A valine on one strand of the target, the PqqA binding protein from Pseudomonadota, offered a binder both a nonpolar side chain and a backbone open to hydrogen bonding. A 93-residue minibinder covered it and the surrounding site with four strands. All structures and binding outcomes described here were computed, not measured.

Target sequence: MMASRNISVSETSRPQLPRHTKLKFDETRQVWVILAPERVLAPDDIAVEVLQLCDGMRSVAAMVDQLAEKYAAPREAIATDVIAMLQDLADKGFLTEARESTA

Starting binder: SKYKIKKENITDDTFMESDDMKVLTFRIKVDKSVSEEEVKKDIKKVDKDLWAQIYRGDGKAVMYLGISSSEILDYSEDEVRELLLDYVEEIFN

Folding the sequences together gives this model.
């Protein structure tokens, strides 16, 4: 059983995939998958886009700003959806919080 | 074996490691009739560290078969690959 990450996602979080987890494009099926130690997750297109922004350096606030501009959508709605999506992924063990940078 | 899955059906592999575990995952083309529940049961009989999931679409099915373990930290990537290949032959062929 995979241990809970117990990360609480907020706009100040800087999420990233754990080292033993990879977002990989399946060339044959033409879909993205998340490969993890004991499971595979096939996220939808929006989740893929959000996960590609999860580089451990970018805050959720910055991700929300970028996505709200791209989709011409109310920031509050984007923030709610992104945080809920990231929280769900974190609860499943697919996200971790990046350590704070010294720069 | 009731699956008739051969190593030629393996279309990709991905090796990952962290400080406390090594993970190798095969992507395997399988017949759409292959049961995920039966696969999960059969691999568990052989090694508790094996796992599998099947994805279906467009009349095709692919199985992700993996081994994820802290007990193989001293194995090289090639040794882990040989181990998982042996499991494919033992369980599915």
């Amino acid at each position: 059983m995979m241990a809970s990450r117990n990360i609480s996602v907020s706009e100040t979080s800087r999420p990233q995939l754990p080292r033993h987890t990879k977002l990989k494009f399946d060339e044959t099926r033409q879909v993205w998958v998340i490969l993890a130690p004991e499971r595979v997750l096939a996220p939808d297109d929006i989740a893929v886009e959000v996960l590609q922004l999860c580089d451990g350096m970018r805050s959720v606030a910055a991700m929300v700003d970028q996505l709200a501009e791209k989709y011409a959508a109310p920031r509050e709605a984007i923030a709610t959806d992104v945080i809920a999506m990231l929280q769900d992924l974190a609860d499943k063990g697919f996200l971790t919080e990046a350590r704070e940078s010294t720069a | 074996s009731k699956y008739k899955i051969k190593k030629e059906n393996i279309t990709d592999d991905t090796f990952m490691e962290s400080d406390d575990m090594k993970v190798l995952t095969f992507r395997i083309k399988v017949d759409k009739s292959v049961s995920e529940e039966e696969v999960k049961k059969d691999i568990k009989k052989v090694d508790k560290d094996l796992w599998a999931q099947i994805y279906r679409g467009d009349g095709k099915a692919v199985m992700y078969l993996g081994i994820s373990s802290s007990e193989i930290l001293d194995y090289s990537e090639d040794e882990v690959r040989e181990l998982l290949l042996d499991y494919v032959e033992e369980i599915f062929n």

Each round made one mutation in the template, the best design up to that point, and compared the variant with it.

## Round 1: W51D

The predicted affinity conferred by W51D trailed that of the template. Trp51, on the binder's third strand, had lain across the target from Pro37 to Val40 and hydrogen-bonded to the Pro37 backbone. The variant could not be placed reliably, but a small carboxylate probably covered little of this surface and may have been repelled by target Glu38.

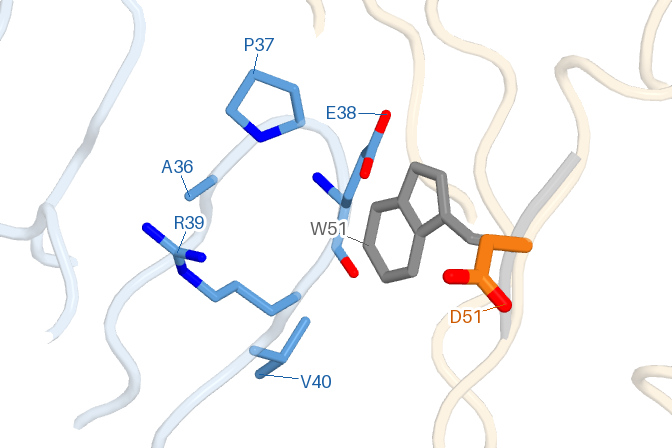
W51D beside target Ala36 to Val40, with the old side chain in gray, the new one in orange and target residues in blue. Throughout, dashed lines are the polar contacts of just the one model drawn; only those that persist from model to model count as bonds in the text.

## Round 2: D12Y

The D12Y variant showed a loss of predicted affinity. Asp12, on the binder's first strand, had formed a salt bridge with target Lys24. A neutral tyrosine could not supply that charge pairing, although the modelled complex was too uncertain to confirm this as the cause.

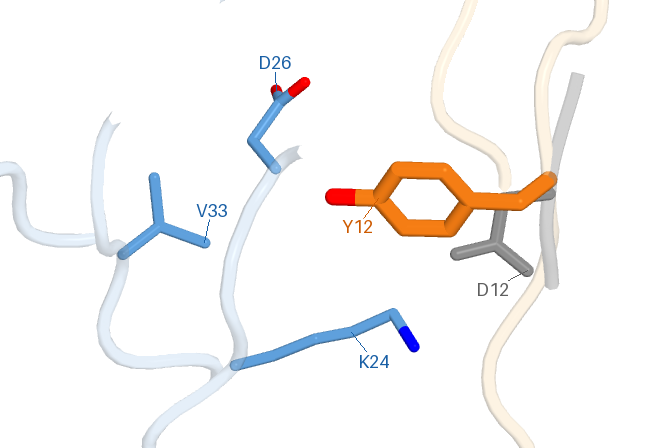
D12Y with target Lys24, Asp26 and Val33.

## Round 3: W51V

With W51V, the computed affinity of the binder for the target fell. No dependable binding geometry emerged. Since valine carried no charge, the two results at this position suggested a need for tryptophan's broad ring, which reached from target Pro37 to Val40, or for its hydrogen bond.

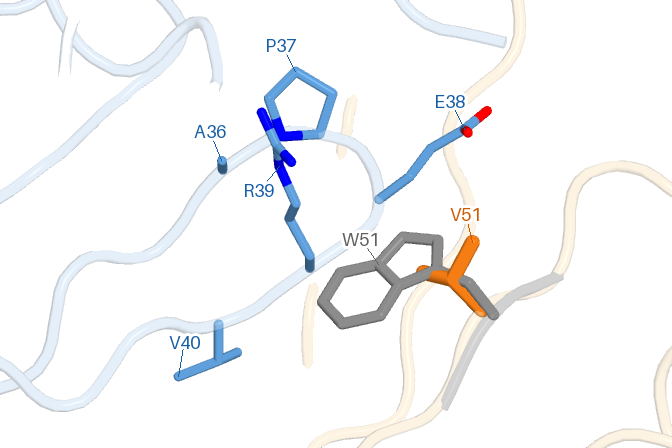
W51V, superimposed on the template's pose, with target Ala36 to Val40.

## Round 4: Y64Q

The Y64Q variant was expected to bind more weakly than the template. On the binder's fourth strand, Tyr64 had hydrogen-bonded to target Asp26 while resting against Val33, Leu35 and Val40. Glutamine's placement was unresolved. It could in principle donate a hydrogen bond, but presumably made a poor substitute for a ring on this nonpolar patch.

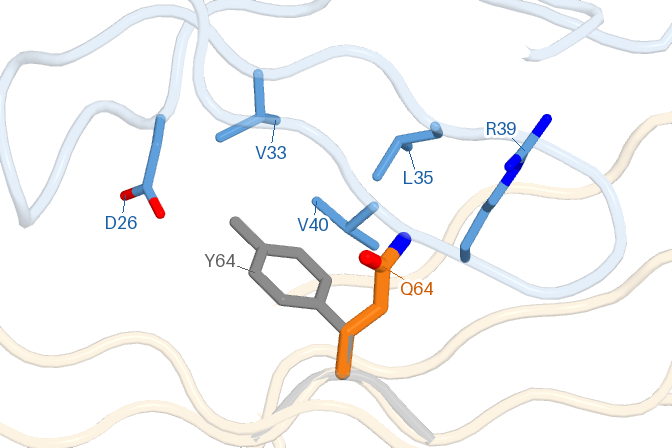
Y64Q, superimposed on the template's pose, with target Asp26, Val33, Leu35 and Val40.

## Round 5: Y64W

According to the structural model, Y64W decreased binding to the target. The new contacts could not be assigned with confidence, but aromatic character alone appeared insufficient. Tryptophan was bulkier than tyrosine and lacked the hydroxyl that had reached target Asp26.

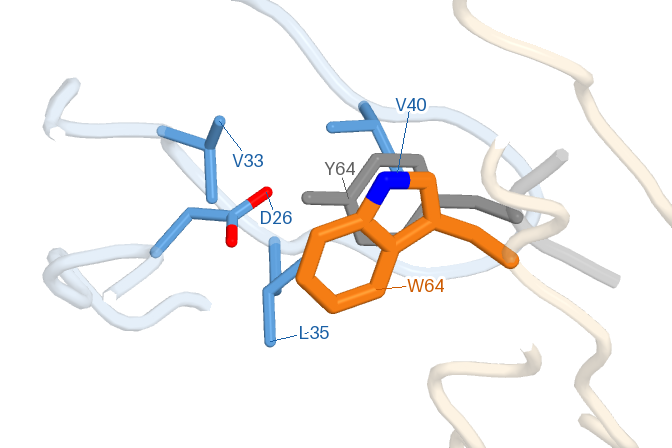
Y64W with target Asp26, Val33, Leu35 and Val40.

## Round 6: Y55R

With Y55R, predicted binding weakened. Tyr55, on the binder's third strand, had contacted target Val40 and Ala42 and hydrogen-bonded to the Val40 backbone. The variant had no well-defined pose, and a flexible, charged side chain was plausibly a poor partner for these small nonpolar residues.

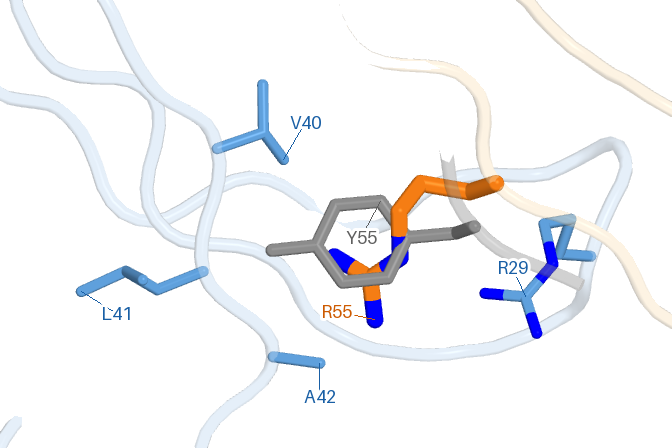
Y55R with target Arg29, Val40, Leu41 and Ala42.

## Round 7: S68E

The modelled affinity of S68E fell short of the template's. Ser68, on the binder's fourth strand, had sat against target Pro37 and hydrogen-bonded to its backbone. Glutamate was longer, lacked a hydroxyl donor and may have brought negative charge near target Glu38. Without a trustworthy pose, these explanations could not be separated.

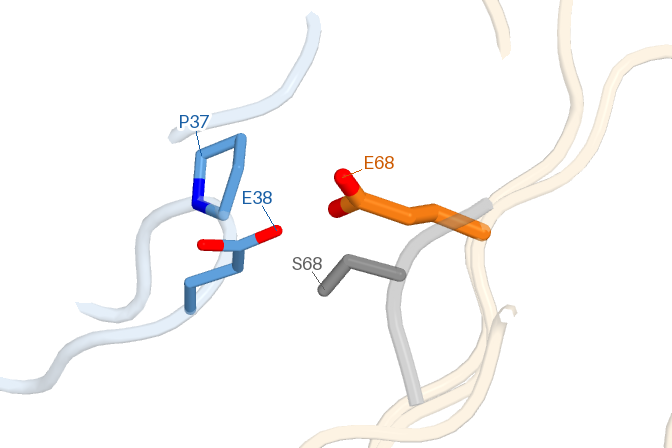
S68E with target Pro37 and Glu38.

## Round 8: Y55L

The Y55L variant showed a large gain in predicted affinity and became the template. Leucine kept the contact with target Val40 but gave up tyrosine's hydrogen bond and its contact with Ala42. Taken with Y55R, this suggested that a compact hydrocarbon fitted here better than a long side chain with a polar end.

Contacts also shifted elsewhere. Binder Asp20 paired with target Arg19, binder Met21 met target His20, and binder Met16 exchanged target Leu35 for Lys22. Binder Asp12 and Thr14 lost their bonds to target Lys24, so the Asp12 salt bridge appeared dispensable in this setting.

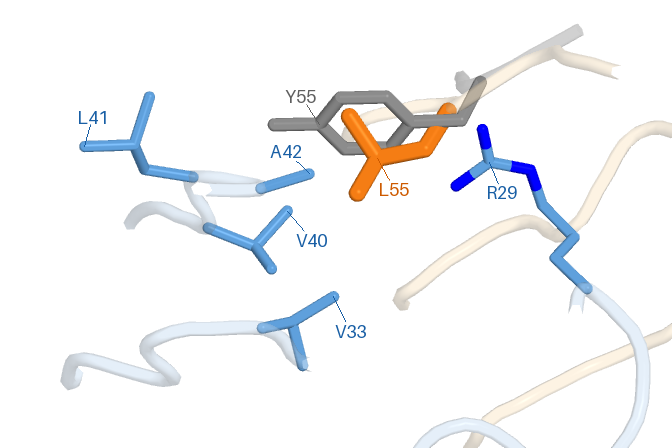
Y55L with target Arg29, Val33 and Val40 to Ala42.

## Round 9: Y64R

With Y64R, the predicted affinity fell sharply. The binder could no longer be positioned with confidence. Although arginine could in principle pair with target Asp26, its charge probably suited Val33, Leu35 and Val40 poorly. Like glutamine and tryptophan, it lacked tyrosine's combination of a modest ring and a terminal hydroxyl.

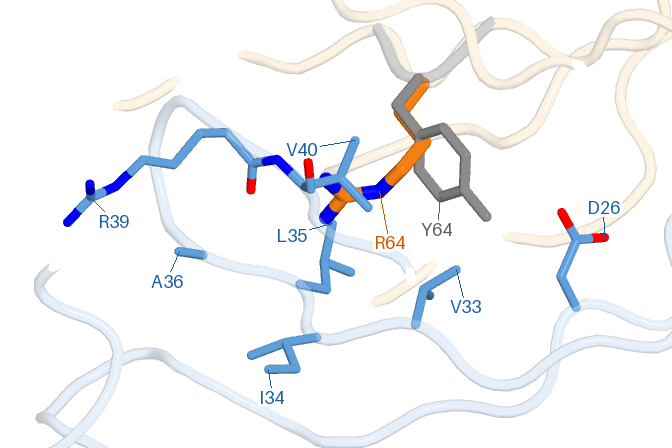
Y64R, superimposed on the template's pose, with target residues including Asp26, Val33, Leu35 and Val40.

## Round 10: E17D

For E17D, binding was expected to be on par with that of the template, which was retained. Glu17, on the binder's first strand, had only grazed target His20, and aspartate did the same. Shortening a peripheral side chain while keeping its charge apparently mattered little.

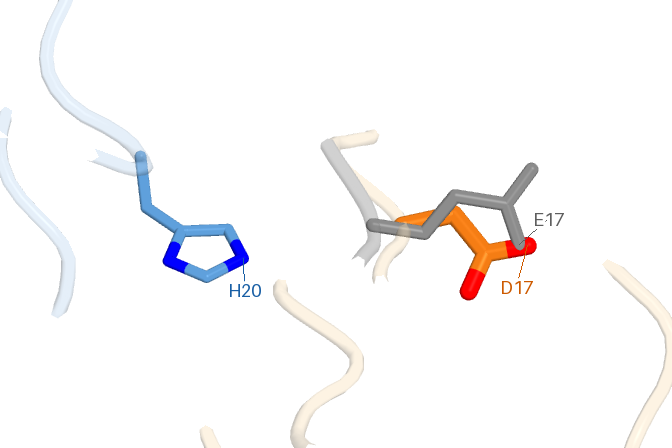
E17D with target His20.

## Round 11: M21Y

In the structural model, M21Y reduced binding to the target. Methionine and tyrosine both leaned on target His20 from the binder's second strand. Binder Ser68 gained a contact with target Glu38, but binder Met16, Asp20 and Val23 lost theirs with target Thr21, Arg19 and His20, respectively. The rigid ring may have displaced neighbours that a flexible methionine had accommodated.

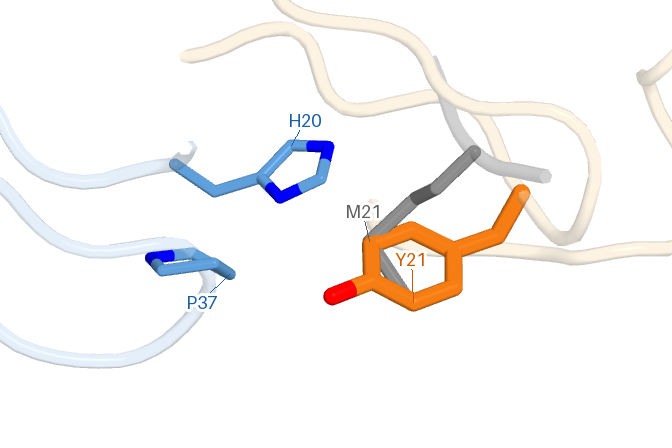
M21Y with target His20 and Pro37.

## Round 12: Q53R

With Q53R, computed binding weakened greatly. Gln53, on the binder's third strand, had both touched target Val40 and hydrogen-bonded to its backbone, whereas arginine kept only the packing. The missing bond was a likely cause, perhaps compounded by positive charge near target Arg39. Binder Asp12 and Thr14 regained their bonds to target Lys24, while the salt bridge to target Arg19 was lost.

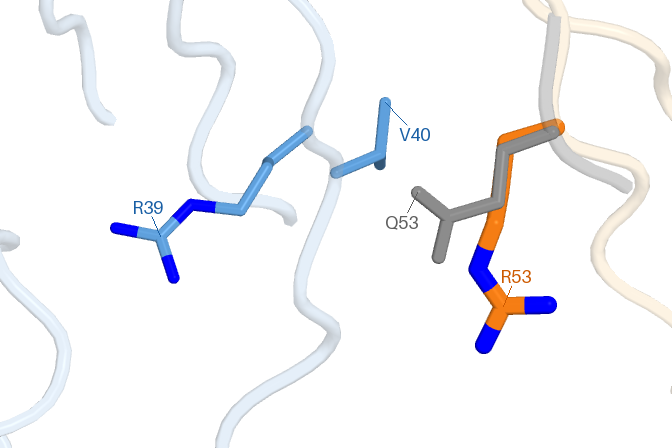
Q53R with target Arg39 and Val40.

## Round 13: R56Q

The predicted affinity conferred by R56Q roughly equalled that of the template, and the mutation was not kept. On the binder's third strand, both residues hydrogen-bonded to target Arg29 through their backbone, which probably explained the tolerance. Contacts with target Arg19, Lys24 and Asp26 were reshuffled with no clear net effect.

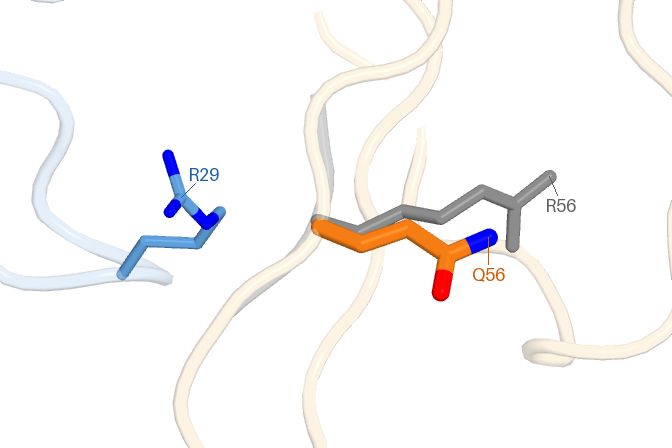
R56Q with target Arg29.

## Round 14: G57A

The G57A variant lost predicted affinity. Alanine, like glycine, only brushed target Arg29 from the binder's third strand. Nearby, however, the hydrogen bonds from binder Arg56 to target Arg29 and from binder Lys60 to target Thr28 disappeared. The added methyl group may have disturbed the local backbone, at a cost that new bonds to target Lys24 did not repay.

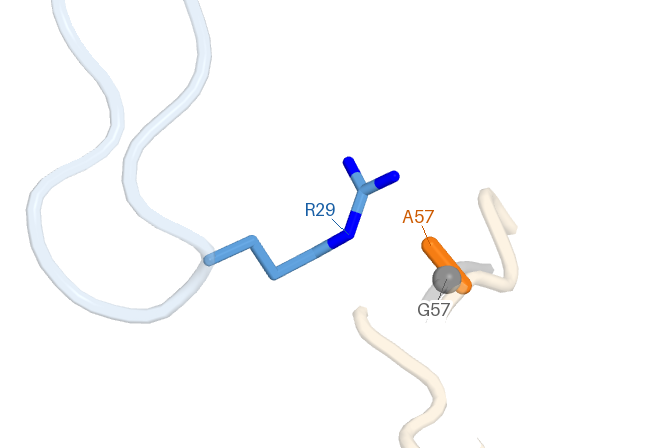
G57A with target Arg29.

## Round 15: V62Y

With V62Y, the modelled affinity for the target dropped. Val62, on the binder's fourth strand, had nestled against target Thr28 and Arg29, but tyrosine reached only Arg29. Binder Lys29 also left target Thr28, and binder Arg56 lost its backbone hydrogen bond. The larger ring probably crowded this target loop, and gains at target Lys24 again did not compensate.

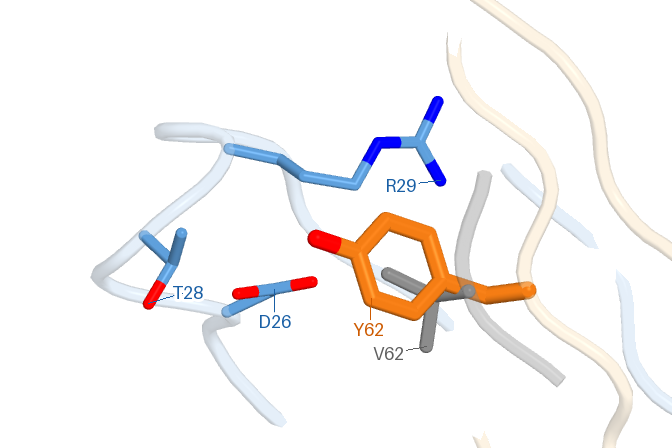
V62Y with target Asp26, Thr28 and Arg29.

## Round 16: R27F

The R27F variant was expected to bind more strongly than the template, and replaced it. Arg27, on the binder's second strand, had paired with target Asp26 in the starting design, but after Y55L it lay near the like charge of target Lys24. Phenylalanine instead settled against Lys24, Asp26 and Leu35, plausibly replacing repulsion with nonpolar contact.

Target Lys24 also gained a salt bridge with binder Asp12 and a hydrogen bond with the backbone of binder Asp13. Binder Val23 and Trp51 lost contact with target Pro37, suggesting that tryptophan's hydrogen bond there was not essential.

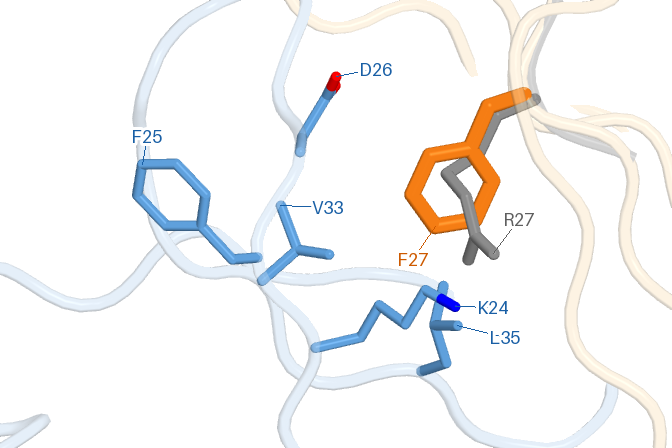
R27F with target Lys24 to Asp26, Val33 and Leu35.

## Round 17: G57Y

According to the model, G57Y diminished binding to the target. Tyrosine lay against target Arg29 and Val31, where glycine had made almost no contact, and contacts with target Pro37 returned. Yet the hydrogen bonds from binder Arg56 and Lys60 to target Arg29 and Thr28 were lost, just as with alanine. Glycine probably allowed a close approach to this loop that neither side chain permitted.

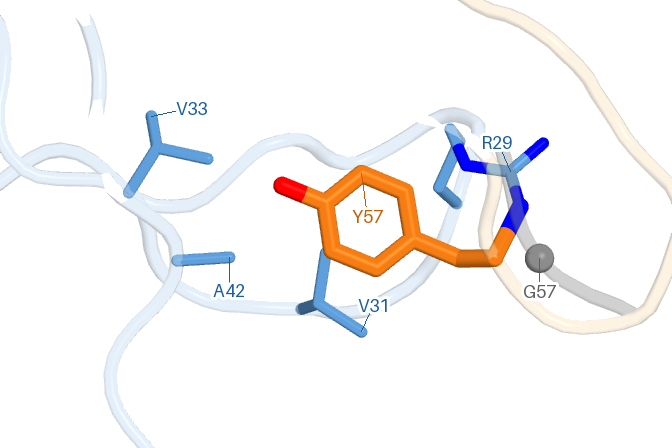
G57Y with target Arg29, Val31, Val33 and Ala42.

## The preferences of the site

The best design in the series was Y55L+R27F, which had a confidently modelled interface and was predicted to bind far better than the starting binder.

Final binder: SKYKIKKENITDDTFMESDDMKVLTFFIKVDKSVSEEEVKKDIKKVDKDLWAQILRGDGKAVMYLGISSSEILDYSEDEVRELLLDYVEEIFN

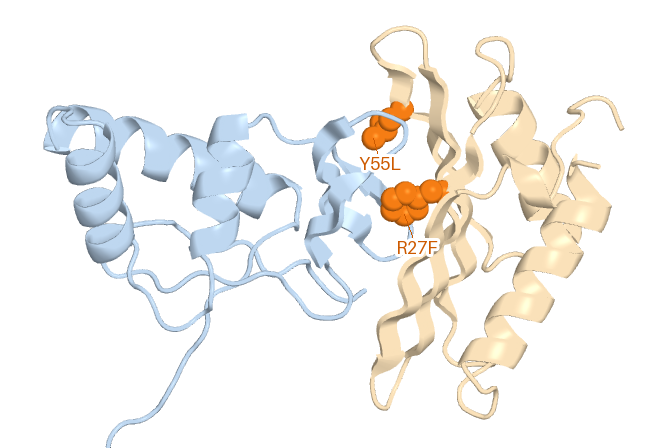
The final complex, with the target in pale blue, the binder in pale orange and the Y55L+R27F side chains as orange spheres.

The predictions favored a binder that covered the target's Val33, Leu35 and Val40 with well-fitted nonpolar groups: a compact leucine at binder position 55, a broad tryptophan at 51 and an uncharged phenylalanine at 27, beside target Lys24. Within this core they favored specific hydrogen bonding, from binder Gln53 to the target Val40 backbone and from binder Tyr64 to target Asp26. Arginine at either position caused a large predicted loss.

At the edges, the models preferred the binder's small Gly57 and Val62 against the target's Thr28 and Arg29 loop, its flexible Met21 beside target His20 and its acidic Asp12 near target Lys24. Serine was preferred to glutamate at binder position 68, while positions 17 and 56 tolerated the polar replacements tried. The changes to avoid were new charges in the core and extra bulk against the target's loops, where a larger side chain could add contacts of its own yet cost its neighbours their hydrogen bonds.